Student: What is the target, and how does the starting design sit on it?

Tutor: The target is a site-specific integrase from the Terrabacteria group, possibly just one domain, and the design is a 91-residue minibinder. All structures and binding effects here come from computer prediction, not laboratory measurement.

Target: MLLREFWNDRFWPYCTRNLRESTRVGYESAWRLHVMPCFGGMGMDAISVELVDKWLANFDTAGAARKAWAVLRAILRRAIRWNLLDVDITRRDIQLPAKPHYEPQILTIRQQRALLQGFYGHPLEAWLICAVSCGLRTEEGYGLEWSDIDLRSGVLHVERGLQWVSGHEVTVPPKTELSRRTLPLPRFAVKRLRELRPREGGRLIGTLTPPQAARQYK

Starting binder: MSEEEKYYVNLAGKRILVDDVTEEDLVAVAKEFNVPVDENGKPLYYELQLPLEIIKSFLKFLNKRYAGREDADKIIVKRLLIARYGIEIDN

Predicted complex (target, then binder):
Amino acid sequence: MLLREFWNDRFWPYCTRNLRESTRVGYESAWRLHVMPCFGGMGMDAISVELVDKWLANFDTAGAARKAWAVLRAILRRAIRWNLLDVDITRRDIQLPAKPHYEPQILTIRQQRALLQGFYGHPLEAWLICAVSCGLRTEEGYGLEWSDIDLRSGVLHVERGLQWVSGHEVTVPPKTELSRRTLPLPRFAVKRLRELRPREGGRLIGTLTPPQAARQYK
Amino acid sequence: MSEEEKYYVNLAGKRILVDDVTEEDLVAVAKEFNVPVDENGKPLYYELQLPLEIIKSFLKFLNKRYAGREDADKIIVKRLLIARYGIEIDN
């Protein structure tokens, strides 16, 4: 069975029933741009460790290579699970490009202060205060509403996220019950948020997507 | 609101109208400072990923705030590196 036949007839229909939209978009993108051009016309049993190593060596970045491999691996593992492929290269050592020599970058307290100082008076200041002070994921910050913030108690409730997928807005619930949470706000944040709170409430990024909010600042 | 003003920044040796700033222009800044990015120009290992339109809004804001200073371009790049890439540089 050719890899593209398995994708079209079995794997992609499975993804559309069983995966979140954001994951499906990522899978389709990696398939169309990277996996299909190289392996789509091959039998799944002809895809070897050597070919995958050569393929991954040609990516411009390690991140791109890792994303592309993750998708090819998911396809092949599903084929193995469904008894359509006997050869399991997904458990072999695949030669991924080395990661750049950088440590994970968590903003220091000094860097957080510098960032917030740079945004003082910006229309998105309140949003940034919450995202930085509470360590919010990007989509959680975008989903934040003034009703989620209790300035009397000095707490913030993470209830939802927003993403933009294929040009439309998608509300994303937290992945697990542990992702829904209540976080304390630092004293400086409570003080500044009281100054910034609008009468009408609403989203901290406003009524618009980040691109639309940026345009309205003009 | 009618906007007639144009805002410019100097990124990686280019004077660019802020409204025309692209992800590639930001990648050029990242390359100048040896910051690793993925295939989409997004920082590896930096969790606060401000999208391009927020960065453009921020650059306009900074342009106004530091207008008239001799070191305005330096301050703007320094602020951009913190906001987009989590990198703090010495002057």
């Amino acid at each position: 069975m050719l890899l593209r036949e398995f994708w079209n007839d079995r794997f992609w229909p499975y993804c559309t029933r069983n995966l979140r939209e954001s994951t499906r978009v990522g899978y389709e993108s990696a398939w169309r741009l990277h996996v299909m051009p190289c392996f789509g016309g091959m039998g799944m049993d002809a895809i070897s460790v050597e070919l995958v190593d050569k393929w991954l060596a040609n990516f411009d970045t390690a991140g791109a290579a890792r994303k592309a491999w993750a998708v090819l691996r998911a396809i092949l593992r599903r084929a193995i699970r469904w008894n359509l492929l006997d050869v399991d290269i997904t458990r072999r050592d695949i030669q991924l490009p080395a990661k750049p020599h950088y440590e994970p970058q968590i903003l220091t307290i000094r860097q957080q202060r510098a960032l917030l100082q740079g945004f003082y008076g910006h229309p998105l200041e309140a949003w940034l205060i919450c995202a930085v002070s509470c360590g919010l994921r990007t989509e959680e910050g975008y989903g934040l509403e003034w009703s989620d913030i209790d300035l009397r108690s000095g707490v913030l409730h993470v209830e939802r996220g927003l993403q933009w997928v294929s040009g439309h807005e998608v509300t994303v619930p937290p992945k697990t019950e542990l992702s829904r949470r209540t976080l304390p706000l630092p004293r400086f944040a409570v003080k500044r948020l009281r100054e910034l709170r609008p009468r009408e409430g609403g989203r901290l990024i406003g009524t618009l997507t980040p691109p639309q909010a940026a345009r309205q600042y003009k | 609101m009618s906007e007639e003003e144009k805002y410019y920044v100097n990124l990686a040796g280019k004077r660019i109208l802020v409204d025309d700033v692209t992800e590639e222009d930001l990648v050029a800044v990242a390359k100048e400072f040896n910051v690793p990015v993925d295939e989409n120009g997004k920082p590896l290992y930096y969790e606060l990923q401000l999208p391009l339109e927020i960065i453009k809004s921020f650059l306009k804001f900074l342009n106004k705030r530091y207008a008239g200073r001799e070191d305005a371009d330096k301050i703007i790049v320094k602020r951009l590196l913190i906001a987009r890439y989590g990198i703090e540089i010495d002057n």

A binder loop runs along the target's P100, Q105 and L107. The binder's second helix lies against the target's G118 to W127, while its third meets A114 and L115. Just beyond that helix, binder E88 forms a salt bridge with target R110.

Student: Is F61→A in the binder likely to hurt the interaction?

Tutor: Yes, badly, the prediction says. F61, in the second helix, rests against the target's G121, H122 and Y217. With alanine, no reliable pose emerges, probably because a methyl group cannot cover the same surface as a flat ring.

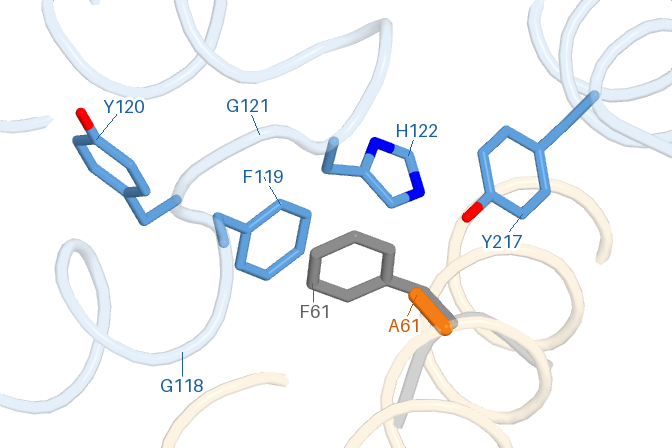
F61→A laid onto the earlier pose near target G121, H122 and Y217, with the old side chain gray, the new one orange and target residues blue. Each close-up shows one of several predicted models, with close polar atoms joined by dashes; only those that persist from model to model count as bonds in the text.

Student: Would Y85→M bind any differently from the running best?

Tutor: Yes, more weakly in the model. Neither residue at this third-helix position keeps a steady hold on the target. Binder E53 loses its contact with target P211, so the effect may be indirect.

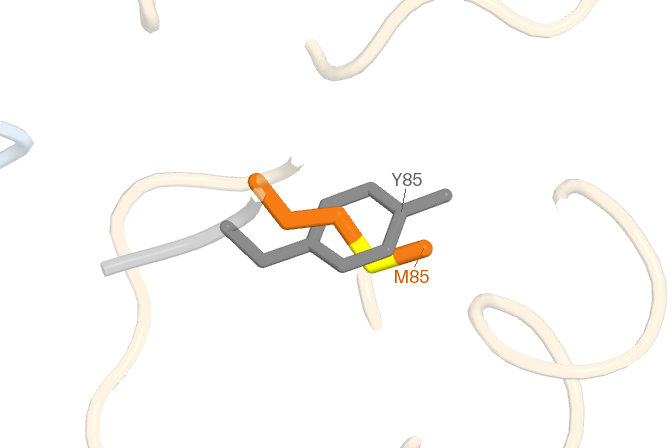
Y85→M, with no target residue close enough to draw.

Student: Does R65→W hurt or help?

Tutor: It hurts predicted binding greatly. From the second helix, R65 hydrogen-bonds to the backbone of target G118. The variant has no dependable pose, perhaps because rigid tryptophan cannot reproduce arginine's flexible, polar reach.

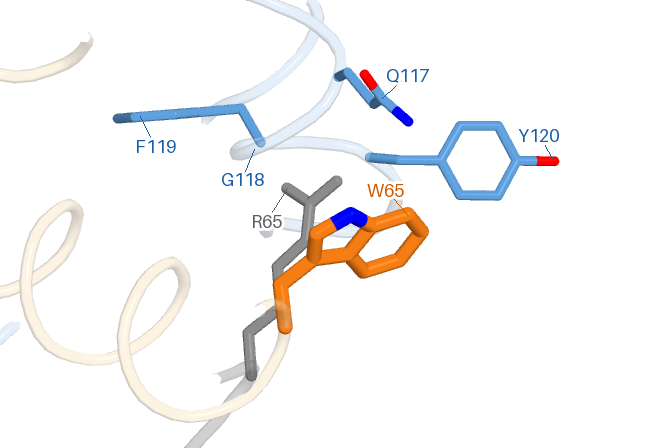
R65→W near target Q117, G118 and Y120.

Student: Should D38→Y harm the interaction?

Tutor: Yes, it is expected to. This loop aspartate has no lasting target contact, yet tyrosine leaves the pose uncertain. The contacts don't say why.

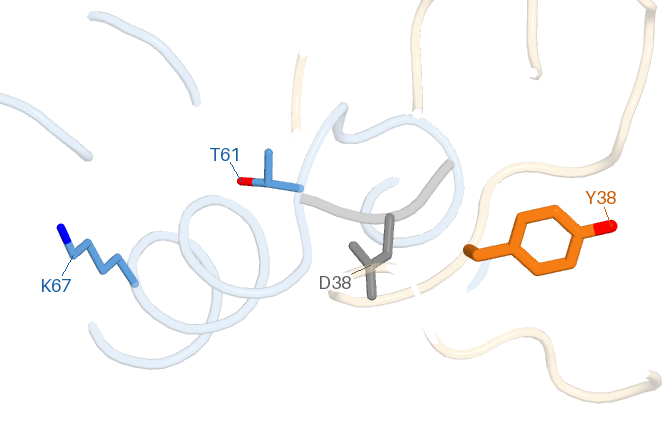
D38→Y near target T61 and K67.

Student: Would A83→K change binding?

Tutor: Yes, the computed binding is far weaker. A83, in the third helix, just grazes target L115, and the lysine variant finds no convincing placement. A long, charged side chain probably fits poorly beside that hydrophobic residue.

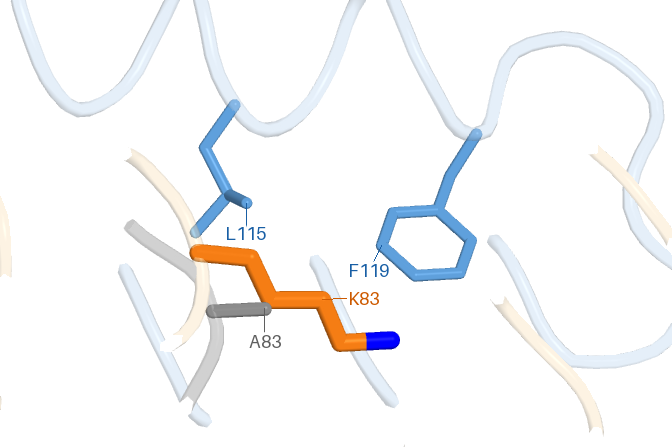
A83→K near target L115 and F119.

Student: Does P36→L help or hurt?

Tutor: Neither, by the prediction. The loop proline has no steady partner, whereas leucine reaches target Y102 and the pose shifts. The added contact brings no clear gain, so the starting design remains the running best.

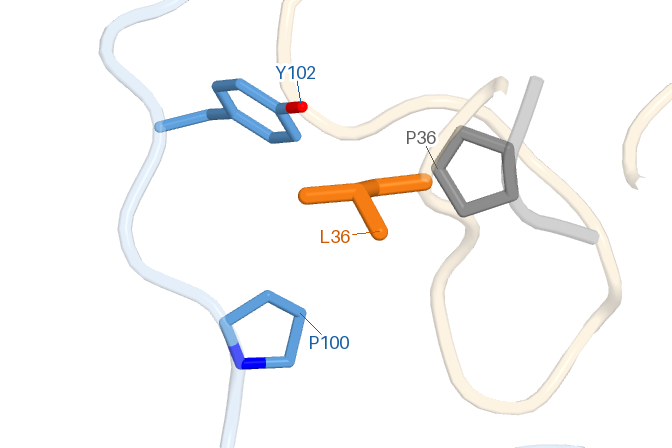
P36→L near target P100 and Y102.

Student: Is E88→A likely to hurt?

Tutor: Yes, predicted binding falls. Alanine cannot form the salt bridge with target R110, and the pose becomes unreliable. That charge pair may help position the binder.

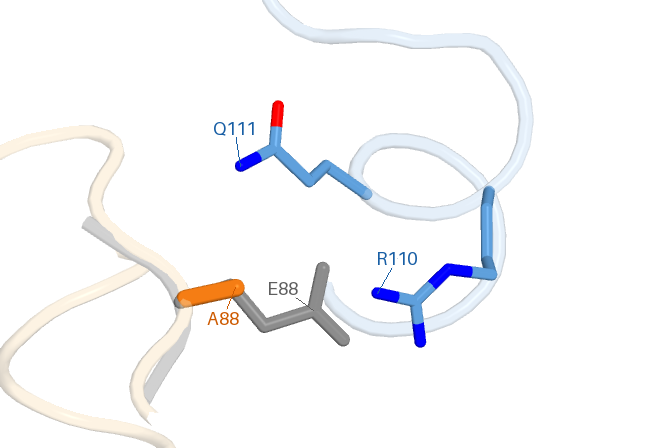
E88→A laid onto the earlier pose near target R110 and Q111.

Student: Would I54→L bind differently?

Tutor: Yes, more weakly, according to the model. In the second helix, I54 nestles among the target's L124, W127 and P210. Leucine keeps only W127 of these and gains a backbone hydrogen bond with target A214. Binder E53 also reaches A214, while binder R79 loses its packing against target G118. The two side chains are equal in size, so isoleucine's branching probably suits this hydrophobic patch better.

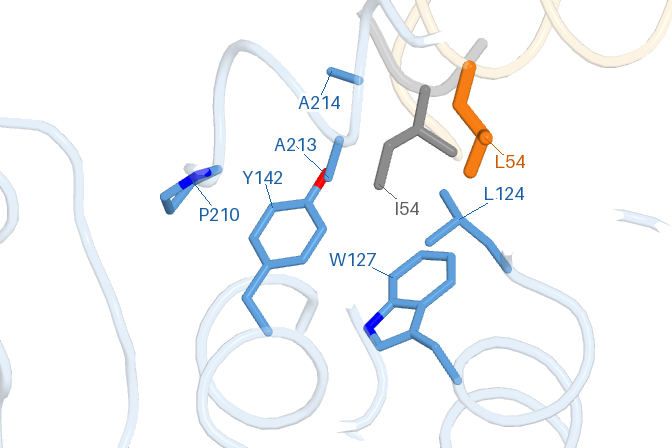
I54→L near target L124, W127, P210 and A214.

Student: Which way does K60→P move binding?

Tutor: Sharply down, in the prediction. K60 has no steady target contact, but it sits in the second helix, next to binder F61. Proline lacks the backbone NH a helix needs, and the resulting distortion could explain why no clear pose is found.

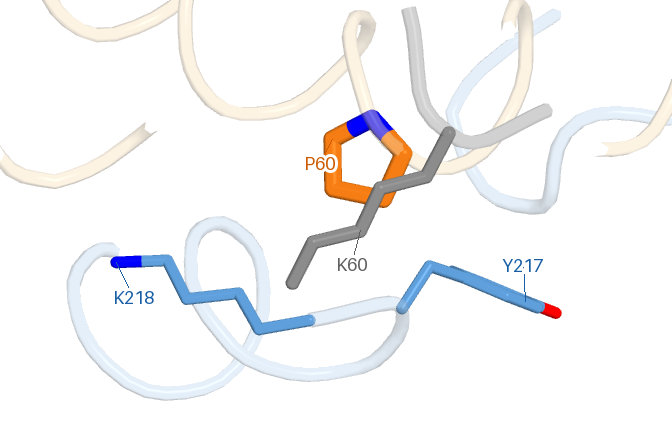
K60→P near target Y217 and K218.

Student: Is L44→I likely to hurt?

Tutor: No, it is predicted to help, and this variant becomes the running best. The loop residue trades target P100 for Y102, while binder E53 loses target P211. Isoleucine branches close to the backbone, which may favor an extended loop lying along the target.

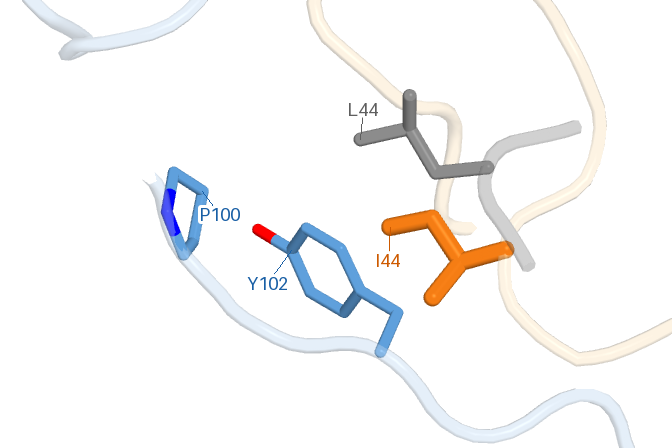
L44→I near target P100 and Y102.

Student: Would F61→H bind differently from that new running best?

Tutor: Yes, modelled binding is weaker. Phenylalanine here touches the target's F119, G121 and H122. Histidine keeps F119 and H122, and hydrogen-bonds to target Y217 and the backbone of G118 and Y120. But the pose shifts, and despite some new packing elsewhere, binder R65 and R79 both lose contacts with target G118. The new hydrogen bonds apparently don't make up for a smaller, more polar ring.

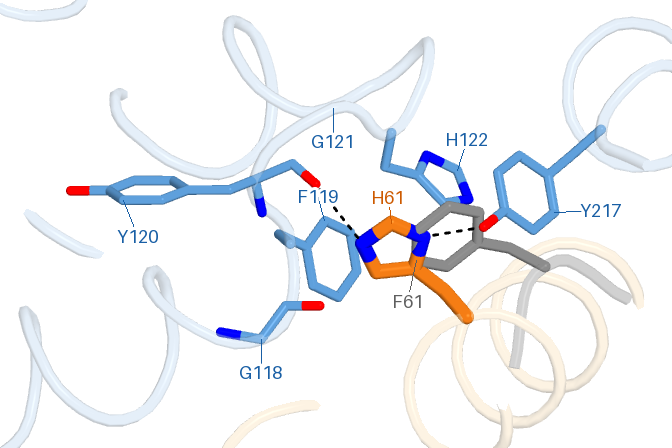
F61→H near target G118, Y120, H122 and Y217.

Student: Does Y46→K hurt or help?

Tutor: It hurts the computed binding severely. This loop tyrosine leans on target L107, and lysine leaves no trustworthy pose. A positive charge is probably unwelcome against that leucine.

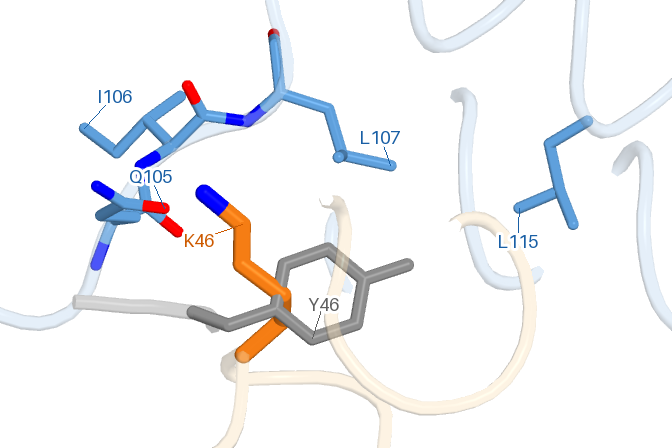
Y46→K near target Q105, L107 and L115.

Student: Should R65→M harm the interaction?

Tutor: Yes, the predicted loss is large. In the running best, R65 hydrogen-bonds to the backbone of target Q117 and G118. Methionine is long and flexible but cannot donate those bonds, and the pose becomes doubtful. Together with the tryptophan variant, this suggests that arginine's polar tip matters.

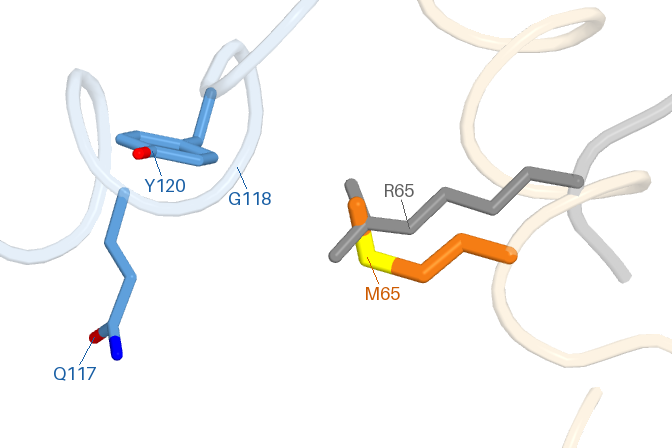
R65→M near target Q117, G118 and Y120.

Student: Would I82→L change binding?

Tutor: Yes, it is predicted to bind more strongly, so it joins L44→I in the running best. Both residues press on target A114 and L115 from the third helix, but the pose shifts and binder P51 gains contact with target Y142. Leucine may seat the helix better, and it generally favors helices more than isoleucine does.

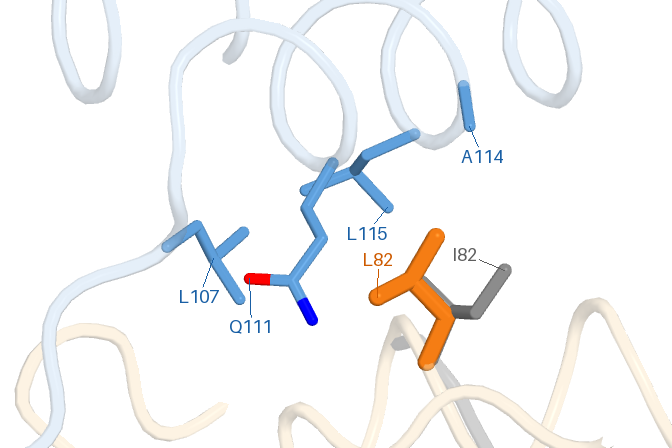
I82→L near target Q111, A114 and L115, with the old binder laid onto the new pose.

Student: Does Y46→T hurt or help?

Tutor: It helps in the model, and is carried forward too. In the current pose, Y46 only brushes target Q105, whereas threonine sits against target L107. Its neighbors engage as well: binder I44 meets target P104, and binder E47 contacts target I106 and hydrogen-bonds to the L107 backbone. A compact, uncharged residue seems to let the loop settle closer, which lysine would not offer.

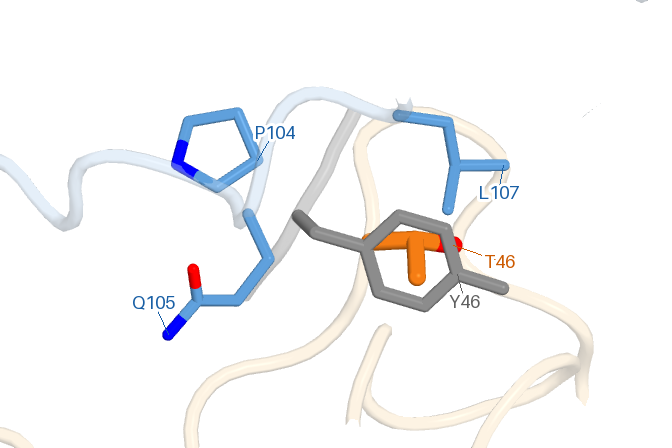
Y46→T near target P104, Q105 and L107, with the old binder laid onto the new pose.

Student: Is R79→Y likely to hurt?

Tutor: No, predicted binding stays about the same, and arginine is retained. From the third helix, R79 lies against target G118 and hydrogen-bonds to the A114 backbone. Tyrosine keeps only the packing, while binder F58 gains target L115. Either the hydrogen bond matters little or the new contact offsets it.

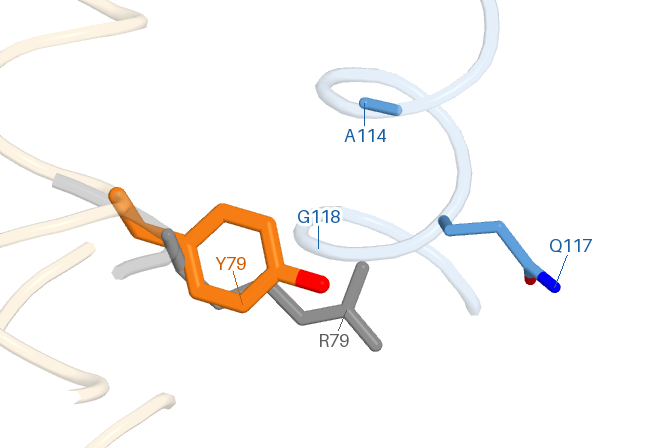
R79→Y near target A114, Q117 and G118.

Student: Would F58→K bind differently from the running best?

Tutor: Yes, far more weakly by the prediction. F58, in the second helix, covers target G118 and F119, and with lysine no credible pose remains. Glycine leaves room for a ring to lie close, and putting a charge there instead is probably costly.

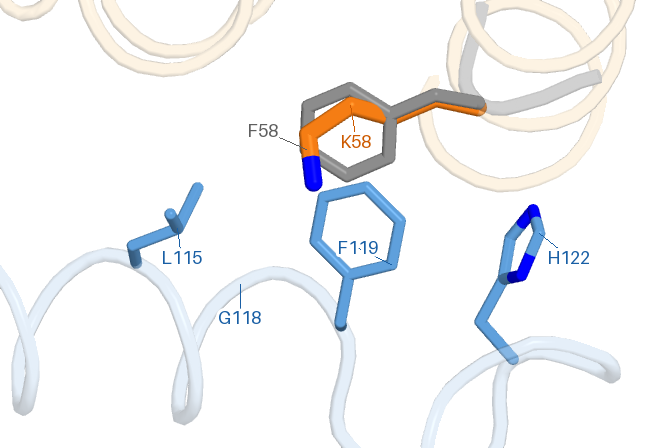
F58→K laid onto the earlier pose near target L115, G118 and F119.

Student: Does F61→I hurt or help?

Tutor: It hurts predicted binding a great deal. Phenylalanine lies on target G121 and H122, while isoleucine touches H122 and Y217. A few contacts appear elsewhere, but binder T46 and E47 lose their hold on target I106 and L107. Hydrophobicity alone seems insufficient. Since histidine costs less than alanine or isoleucine, the flat ring probably matters.

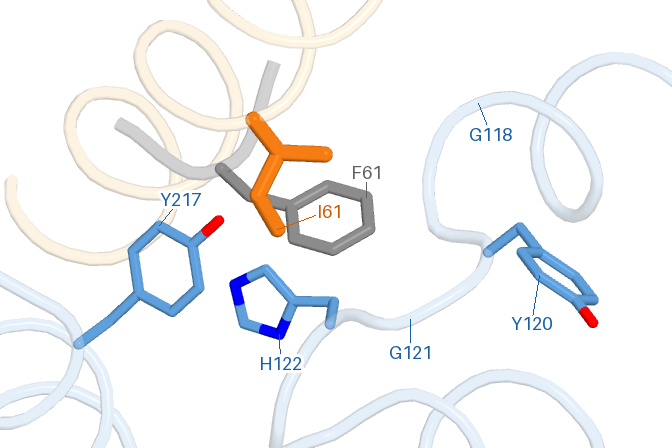
F61→I near target G121, H122 and Y217.

Student: Which design comes out best overall?

Tutor: The one carrying L44→I, I82→L and Y46→T. It has a confidently modelled interface and is predicted to bind far better than the start.

Final binder: MSEEEKYYVNLAGKRILVDDVTEEDLVAVAKEFNVPVDENGKPIYTELQLPLEIIKSFLKFLNKRYAGREDADKIIVKRLLLARYGIEIDN

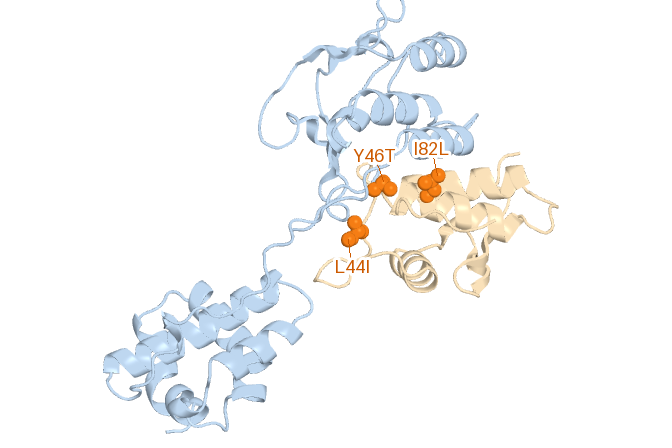
The final complex, with the target pale blue, the binder pale orange and the side chains that differ from the start as orange spheres.

Student: So what does this target want from a binder?

Tutor: The predictions favor a close-fitting loop along the target's P104 to L107, with isoleucine at binder position 44 and compact threonine at 46, while binder Y45 and E47 hydrogen-bond to the target backbone.

On the second helix, they favor isoleucine at 54 against target L124 and W127, and phenylalanines at 58 and 61 over target G118 to H122. Arginine is preferred at 65, although its hydrogen bonds are not a steady feature of the final model. Farther along, they favor leucine at 82 against target A114 and L115, and glutamate at 88 opposite target R110. Position 79 accepts arginine or tyrosine.

They disfavor lysine at binder positions 46, 58 and 83, proline within the second helix, and removing the ring at 61. Even binder D38 and Y85, which have no steady target contact, are predicted to do better than the replacements tried.